The target is a DUF4358 domain-containing protein from Oscillospiraceae.

Target sequence: MKRTAALLGAVMLLLSACGTQQITLDIQATADELAQSDLFGGDIFAIDSDIAATMYPDLPEGTSAAVYASSGASADEVAVFESKDEDGAKTVLKQVQQRFSDRRESYADYMPDEAEKLKDAVVRQSGVYVIAVVCADADSANEQVDGYLK

Starting minibinder: MEGLTPKEREVYERHRRYMRANNFHKERTQRFFNELILEVKSINNDQELIAEIKKTYREVMKIFDKIEKLLKKIFKLQLEAVNKQ

All structures and binding outcomes described here were computed, and none was measured.

## Mutant 1: K54E

K54E, in the binder's second helix, scored far below the starting design in predicted binding. The lysine had formed salt bridges with the target's D48 and D50, and the glutamate put a negative charge beside both. Turning attraction into repulsion probably explains the drop. Binder R28 also lost hydrogen bonds to target S74 and Y107.

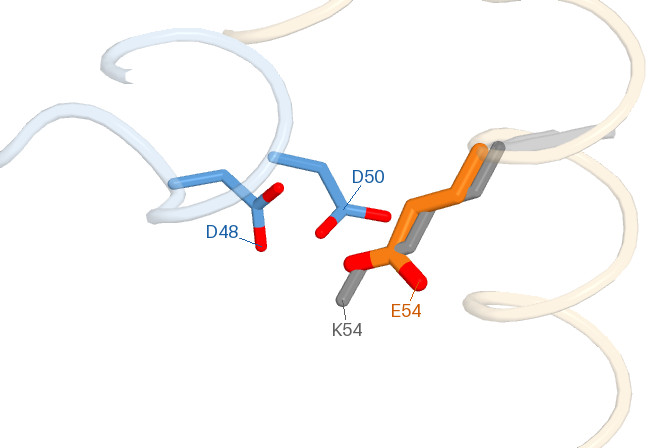
K54E beside target D48 and D50, with the old side chain in gray, the new one in orange and target residues in blue. Throughout, dashed lines are the polar contacts of just the one model drawn; the text goes by what most predictions agree on, which may be fewer bonds.

## Mutant 2: K41R

With K41R, in the first helix, computed binding stayed about level. The lysine had only grazed target D48, whereas the arginine formed a salt bridge with it, and binder I37 picked up packing against target I51. Since binder K54 already paired with D48, a second positive partner may have had little to add.

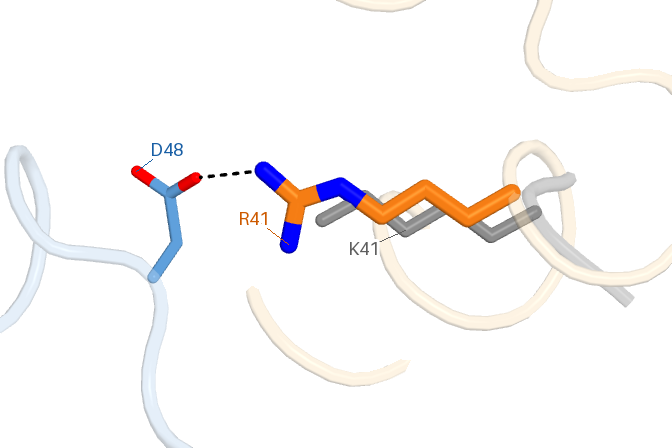
K41R with target D48.

## Mutant 3: H25F

H25F left the modelled interaction essentially unchanged. This first-helix position traded a hydrogen bond to target Y110 for packing against the same tyrosine. Either kind of contact seemed acceptable, and the starting design remained the current lead.

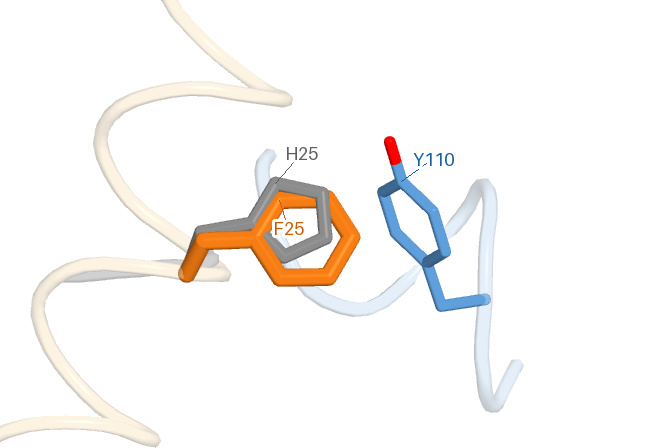
H25F with target Y110.

## Mutant 4: E27F

Computed binding went down with E27F. From the first helix, the glutamate had packed against target R103 and Y107, making a salt bridge to the former and a hydrogen bond to the latter. Phenylalanine could make neither bond and lay against target A73 in a shifted pose. Binder R16, M19 and R20 gained contacts with target Y110, but R20 lost its salt bridge to target D109.

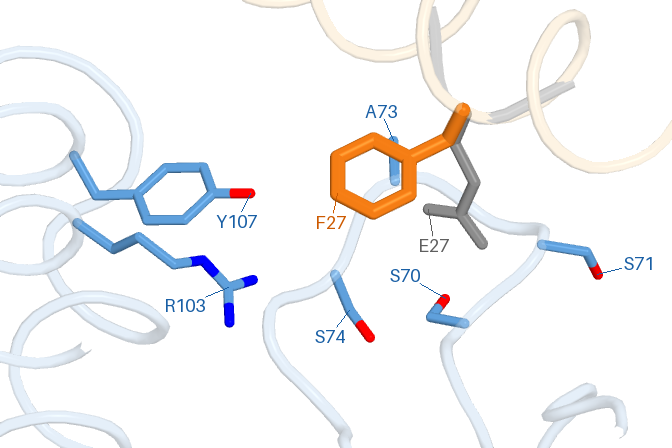
E27F near target A73, R103 and Y107, with the old binder laid onto the new pose.

## Mutant 5: I37L

The I37L mutant scored about the same as the current lead. Leucine kept this first-helix position's packing on target D48 and added target I51, while binder K41 gained a salt bridge to D48. The site apparently tolerated a second aliphatic shape without rewarding the extra contacts.

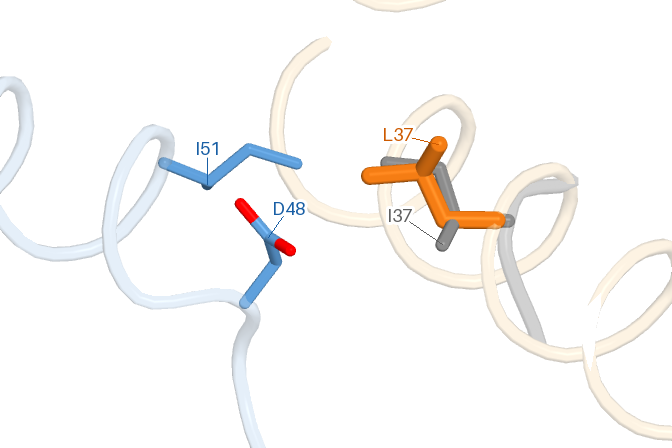
I37L with target D48 and I51.

## Mutant 6: E27I

E27I was predicted to bind more weakly. The binder adopted a different pose, with the isoleucine against the target loop at S71, G72 and A73 and no longer on R103 and Y107. Two different nonpolar side chains had now displaced the binder, suggesting that the glutamate's polar bonds helped hold it in register.

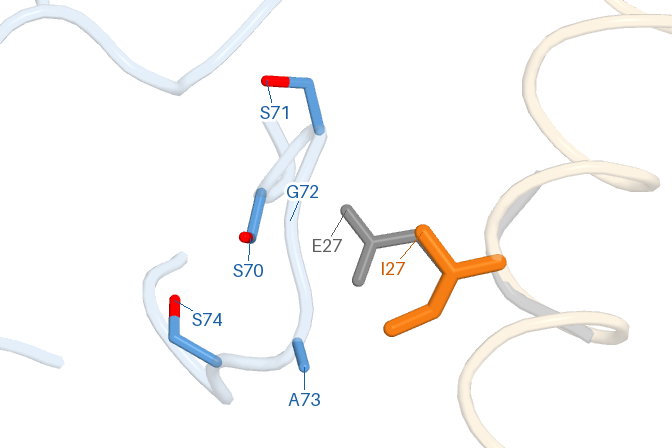
E27I by target S71, G72 and A73, with the old binder superimposed on the new pose.

## Mutant 7: F24N

The modelled interaction got much weaker with F24N. The phenylalanine, on the first helix, had nestled among target S106, Y107, Y110 and M111, whereas the small, polar asparagine only brushed S106. Binder H25, E27 and R28 each lost a contact too. The ring probably served as an anchor, covering an aromatic and hydrophobic patch while steadying its neighbours.

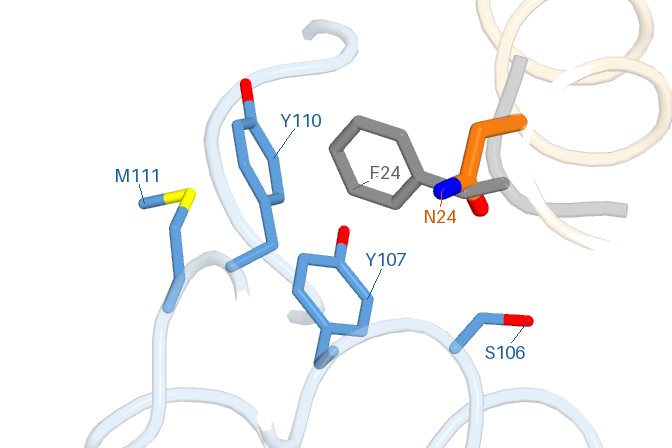
F24N with target S106, Y107, Y110 and M111.

## Mutant 8: F33I

F33I was predicted to diminish binding. Both side chains at this first-helix position made only glancing contact with target I51, so their direct contacts do not explain the result. Nearby, binder R31 lost a hydrogen bond to the backbone of target S74, gained a salt bridge to target E77 and came close to the like charge of target R99.

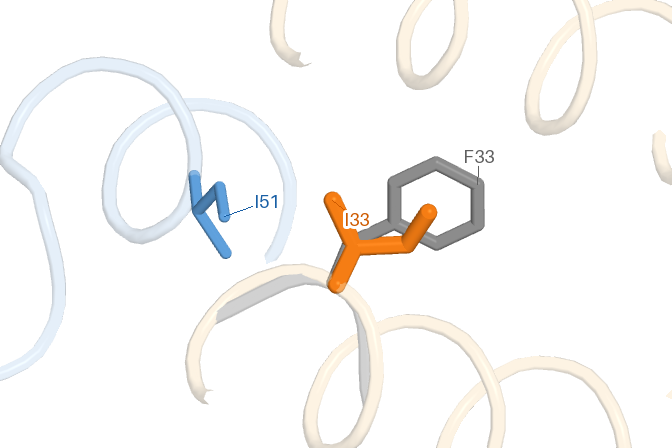
F33I with target I51.

## Mutant 9: N34R

For N34R, computed binding fell steeply. The asparagine, on the first helix, had hydrogen-bonded to the backbone of target A46 and D48 while packing against I47 and I51. With arginine, the binder could not be placed reliably, so no new contacts can be described. A short amide suits close pairing with exposed backbone, and a long, charged side chain probably did not fit.

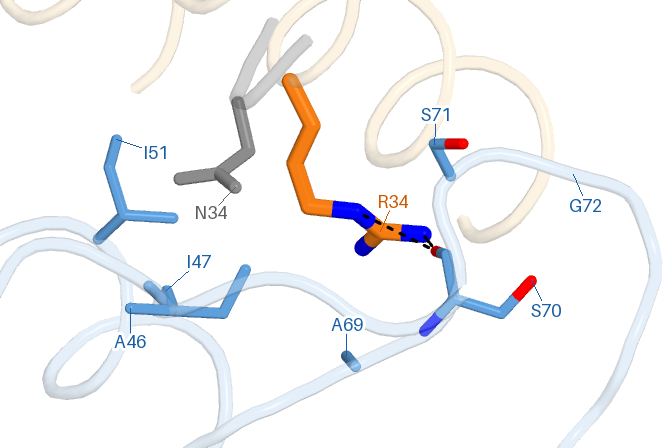
N34R near target A46, I47, I51 and A69 to G72.

## Mutant 10: R31L

R31L was predicted to bind more tightly, and it became the current lead. The arginine, on the first helix, had packed against target A69 and S70 and hydrogen-bonded to the backbone of S70 and S74, but it sat near the positive target R103. Leucine made just light contacts with target I47, M55 and A69 through G72.

Binder R28 lost its hydrogen bonds to the backbone of target G72 and S74 and packed against Y107, while binder Q30 gained packing on target M55. Removing an awkward charge from a partly nonpolar site, along with this repacking, plausibly outweighed the lost bonds.

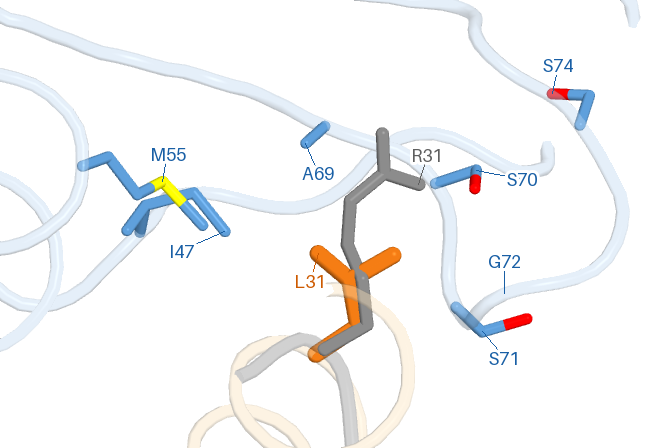
R31L with target I47, M55, A69 to G72 and S74.

## Mutant 11: I37H

Added to the R31L design, I37H made the modelled interaction weaker. Histidine packed on target D48 as isoleucine had, but the contacts gained with R31L, binder R28 on target Y107 and binder Q30 on target M55, both disappeared. R28 instead hydrogen-bonded to the backbone of target S71, G72 and S74. The more polar ring may have subtly altered how the helix sat.

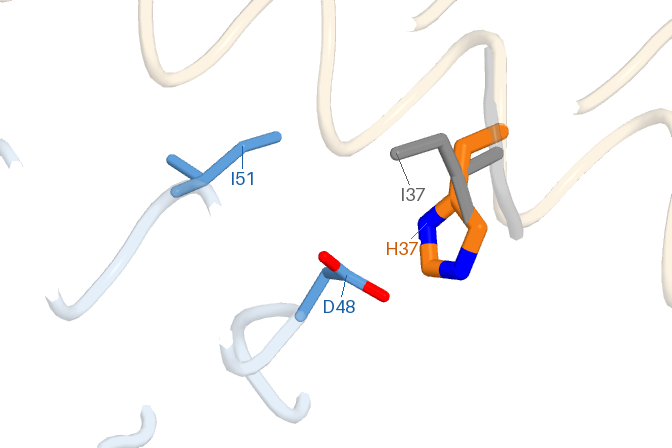
I37H with target D48 and I51.

## Mutant 12: Y57N

Y57N, in the second helix, produced no clear change in computed binding. Asparagine kept both the tyrosine's packing on target I51 and its hydrogen bond to target T54, and binder R28, Q30 and I37 each added a contact. A large ring was apparently not essential here.

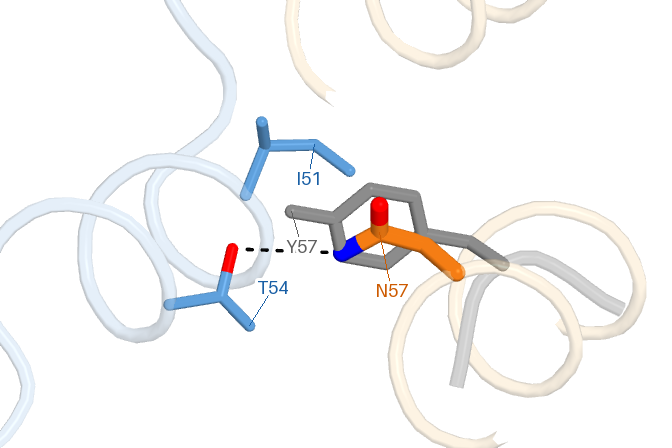
Y57N with target I51 and T54.

## Mutant 13: A21H

A21H scored on a par with the current lead. The alanine, on the first helix, had scarcely reached target Y110, and histidine formed a hydrogen bond to it. Such a bond at the edge of an interface may do little more than replace one to water.

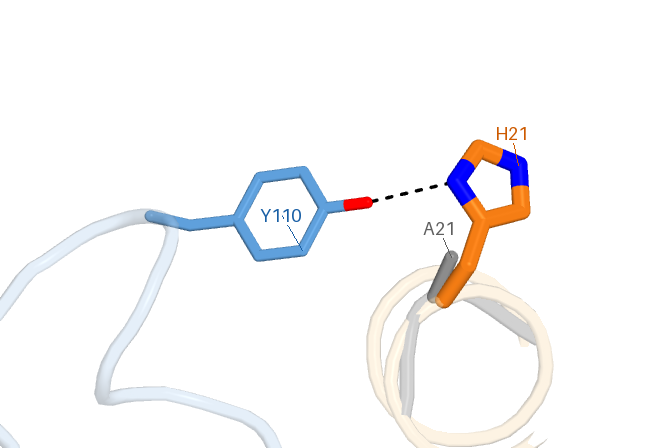
A21H with target Y110.

## Mutant 14: F33K

F33K was predicted to diminish binding severely. The phenylalanine had only skimmed target I51, yet the lysine mutant had no dependable pose. Taken with F33I, this suggests that the ring mattered indirectly, perhaps by supporting the binder's own helix packing, though the contacts do not establish that.

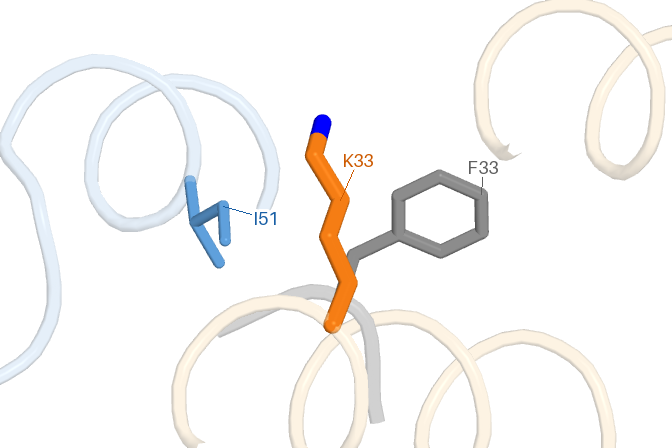
F33K with target I51.

## Mutant 15: I37Q

Computed binding went down for I37Q. Glutamine still packed on target D48, and binder E27 gained a salt bridge to target R99. As with histidine, however, binder R28 left its packing on target Y107 for the backbone of S71 and G72, and binder Q30 came off target M55. With leucine tolerated earlier and both polar replacements costly, the position appeared to prefer an aliphatic side chain.

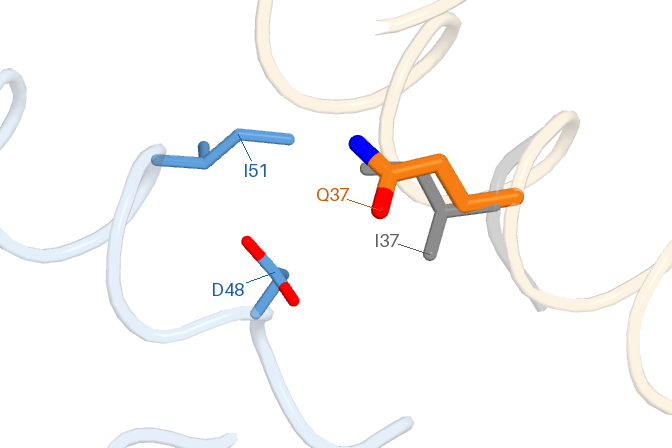
I37Q with target D48 and I51.

## Mutant 16: E27R

The E27R mutant scored far below the current lead in predicted binding. The salt bridge to target R103 gave way to a like-charge encounter, and the arginine hydrogen-bonded to the backbone of target S70 and S74. The pose shifted, taking binder R20 from target E105, S106 and D109 to M111. Repulsion probably compounded the loss of the anchoring bonds that all three replacements of E27 had removed.

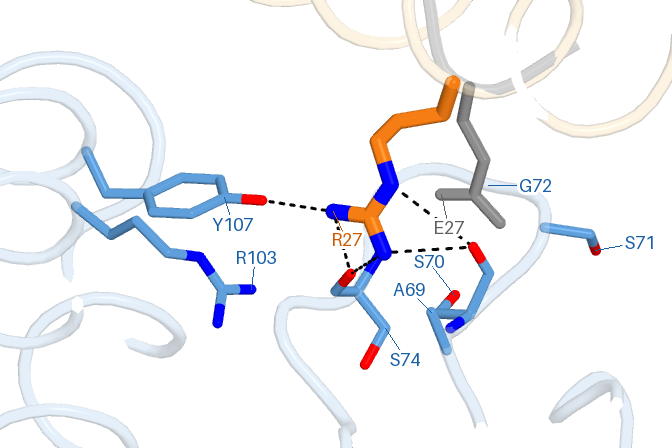
E27R near target S70, S74, R103 and Y107, with the old binder overlaid on the new pose.

## Mutant 17: Y57F

Y57F was predicted to boost binding and joined R31L in the current lead. Removing the hydroxyl cost the hydrogen bond to target T54, but the ring now packed on both T54 and I51. Binder Q30 gained a hydrogen bond to the T54 backbone, and binder I37 packed on I51. Those two contacts had also appeared with Y57N, to no benefit, so the advantage more likely came from the nonpolar ring's own fit.

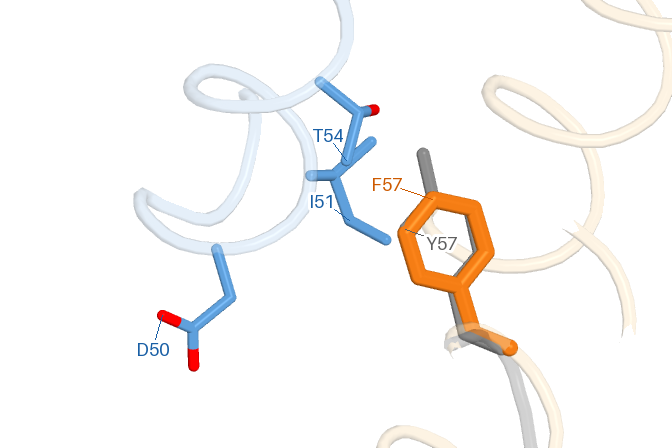
Y57F with target D50, I51 and T54.

## Mutant 18: S42A

With S42A, the modelled interaction stayed about as strong as before. Neither serine nor alanine at this first-helix position kept any consistent contact with the target, and the mutation was not carried forward.

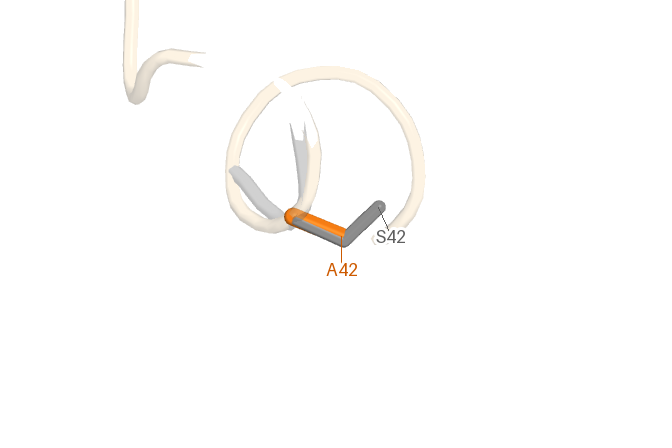
S42A, with no target residue close enough to be drawn.

## The final design

The best design carried R31L and Y57F. It was predicted to bind more tightly than the starting design, with a confidently modelled interface.

Final sequence: MEGLTPKEREVYERHRRYMRANNFHKERTQLFFNELILEVKSINNDQELIAEIKKTFREVMKIFDKIEKLLKKIFKLQLEAVNKQ

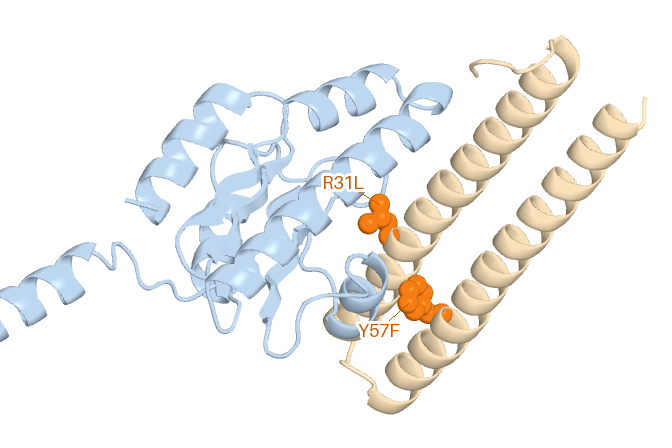
The final complex, with the target in pale blue, the binder in pale orange and the mutated side chains as orange spheres.

## What this target wants

The predictions favor a binder whose first helix lies across the target, held at several chemically distinct sites. Binder position 24 wants a large hydrophobic ring against target Y107, Y110 and M111. Position 27 wants glutamate to engage target R103 and Y107, and position 34 a compact amide for the backbone of target A46 and D48. On the second helix, position 54 wants a positive charge facing target D48 and D50. Binder R20 against target D109, R28 against Y107, Q30 against T54 and M55, and L38 against F45 completed the modelled interface, although none was mutated.

Between these anchors, the predictions favor nonpolar side chains: leucine over arginine at binder position 31, isoleucine or leucine at 37, and phenylalanine at 57 against target I51 and T54. Phenylalanine is also favored at 33, despite its slight contact with the target.

The changes to avoid are a positive charge near target R103, a negative one near D48 and D50, nonpolar replacements for binder E27, a small polar residue at 24, a long charged one at 34, and polar residues at 37. Extra polar bonds from binder positions 21 and 41 brought no predicted gain, whereas both mutations that improved computed binding gave up hydrogen bonds for a more hydrophobic side chain.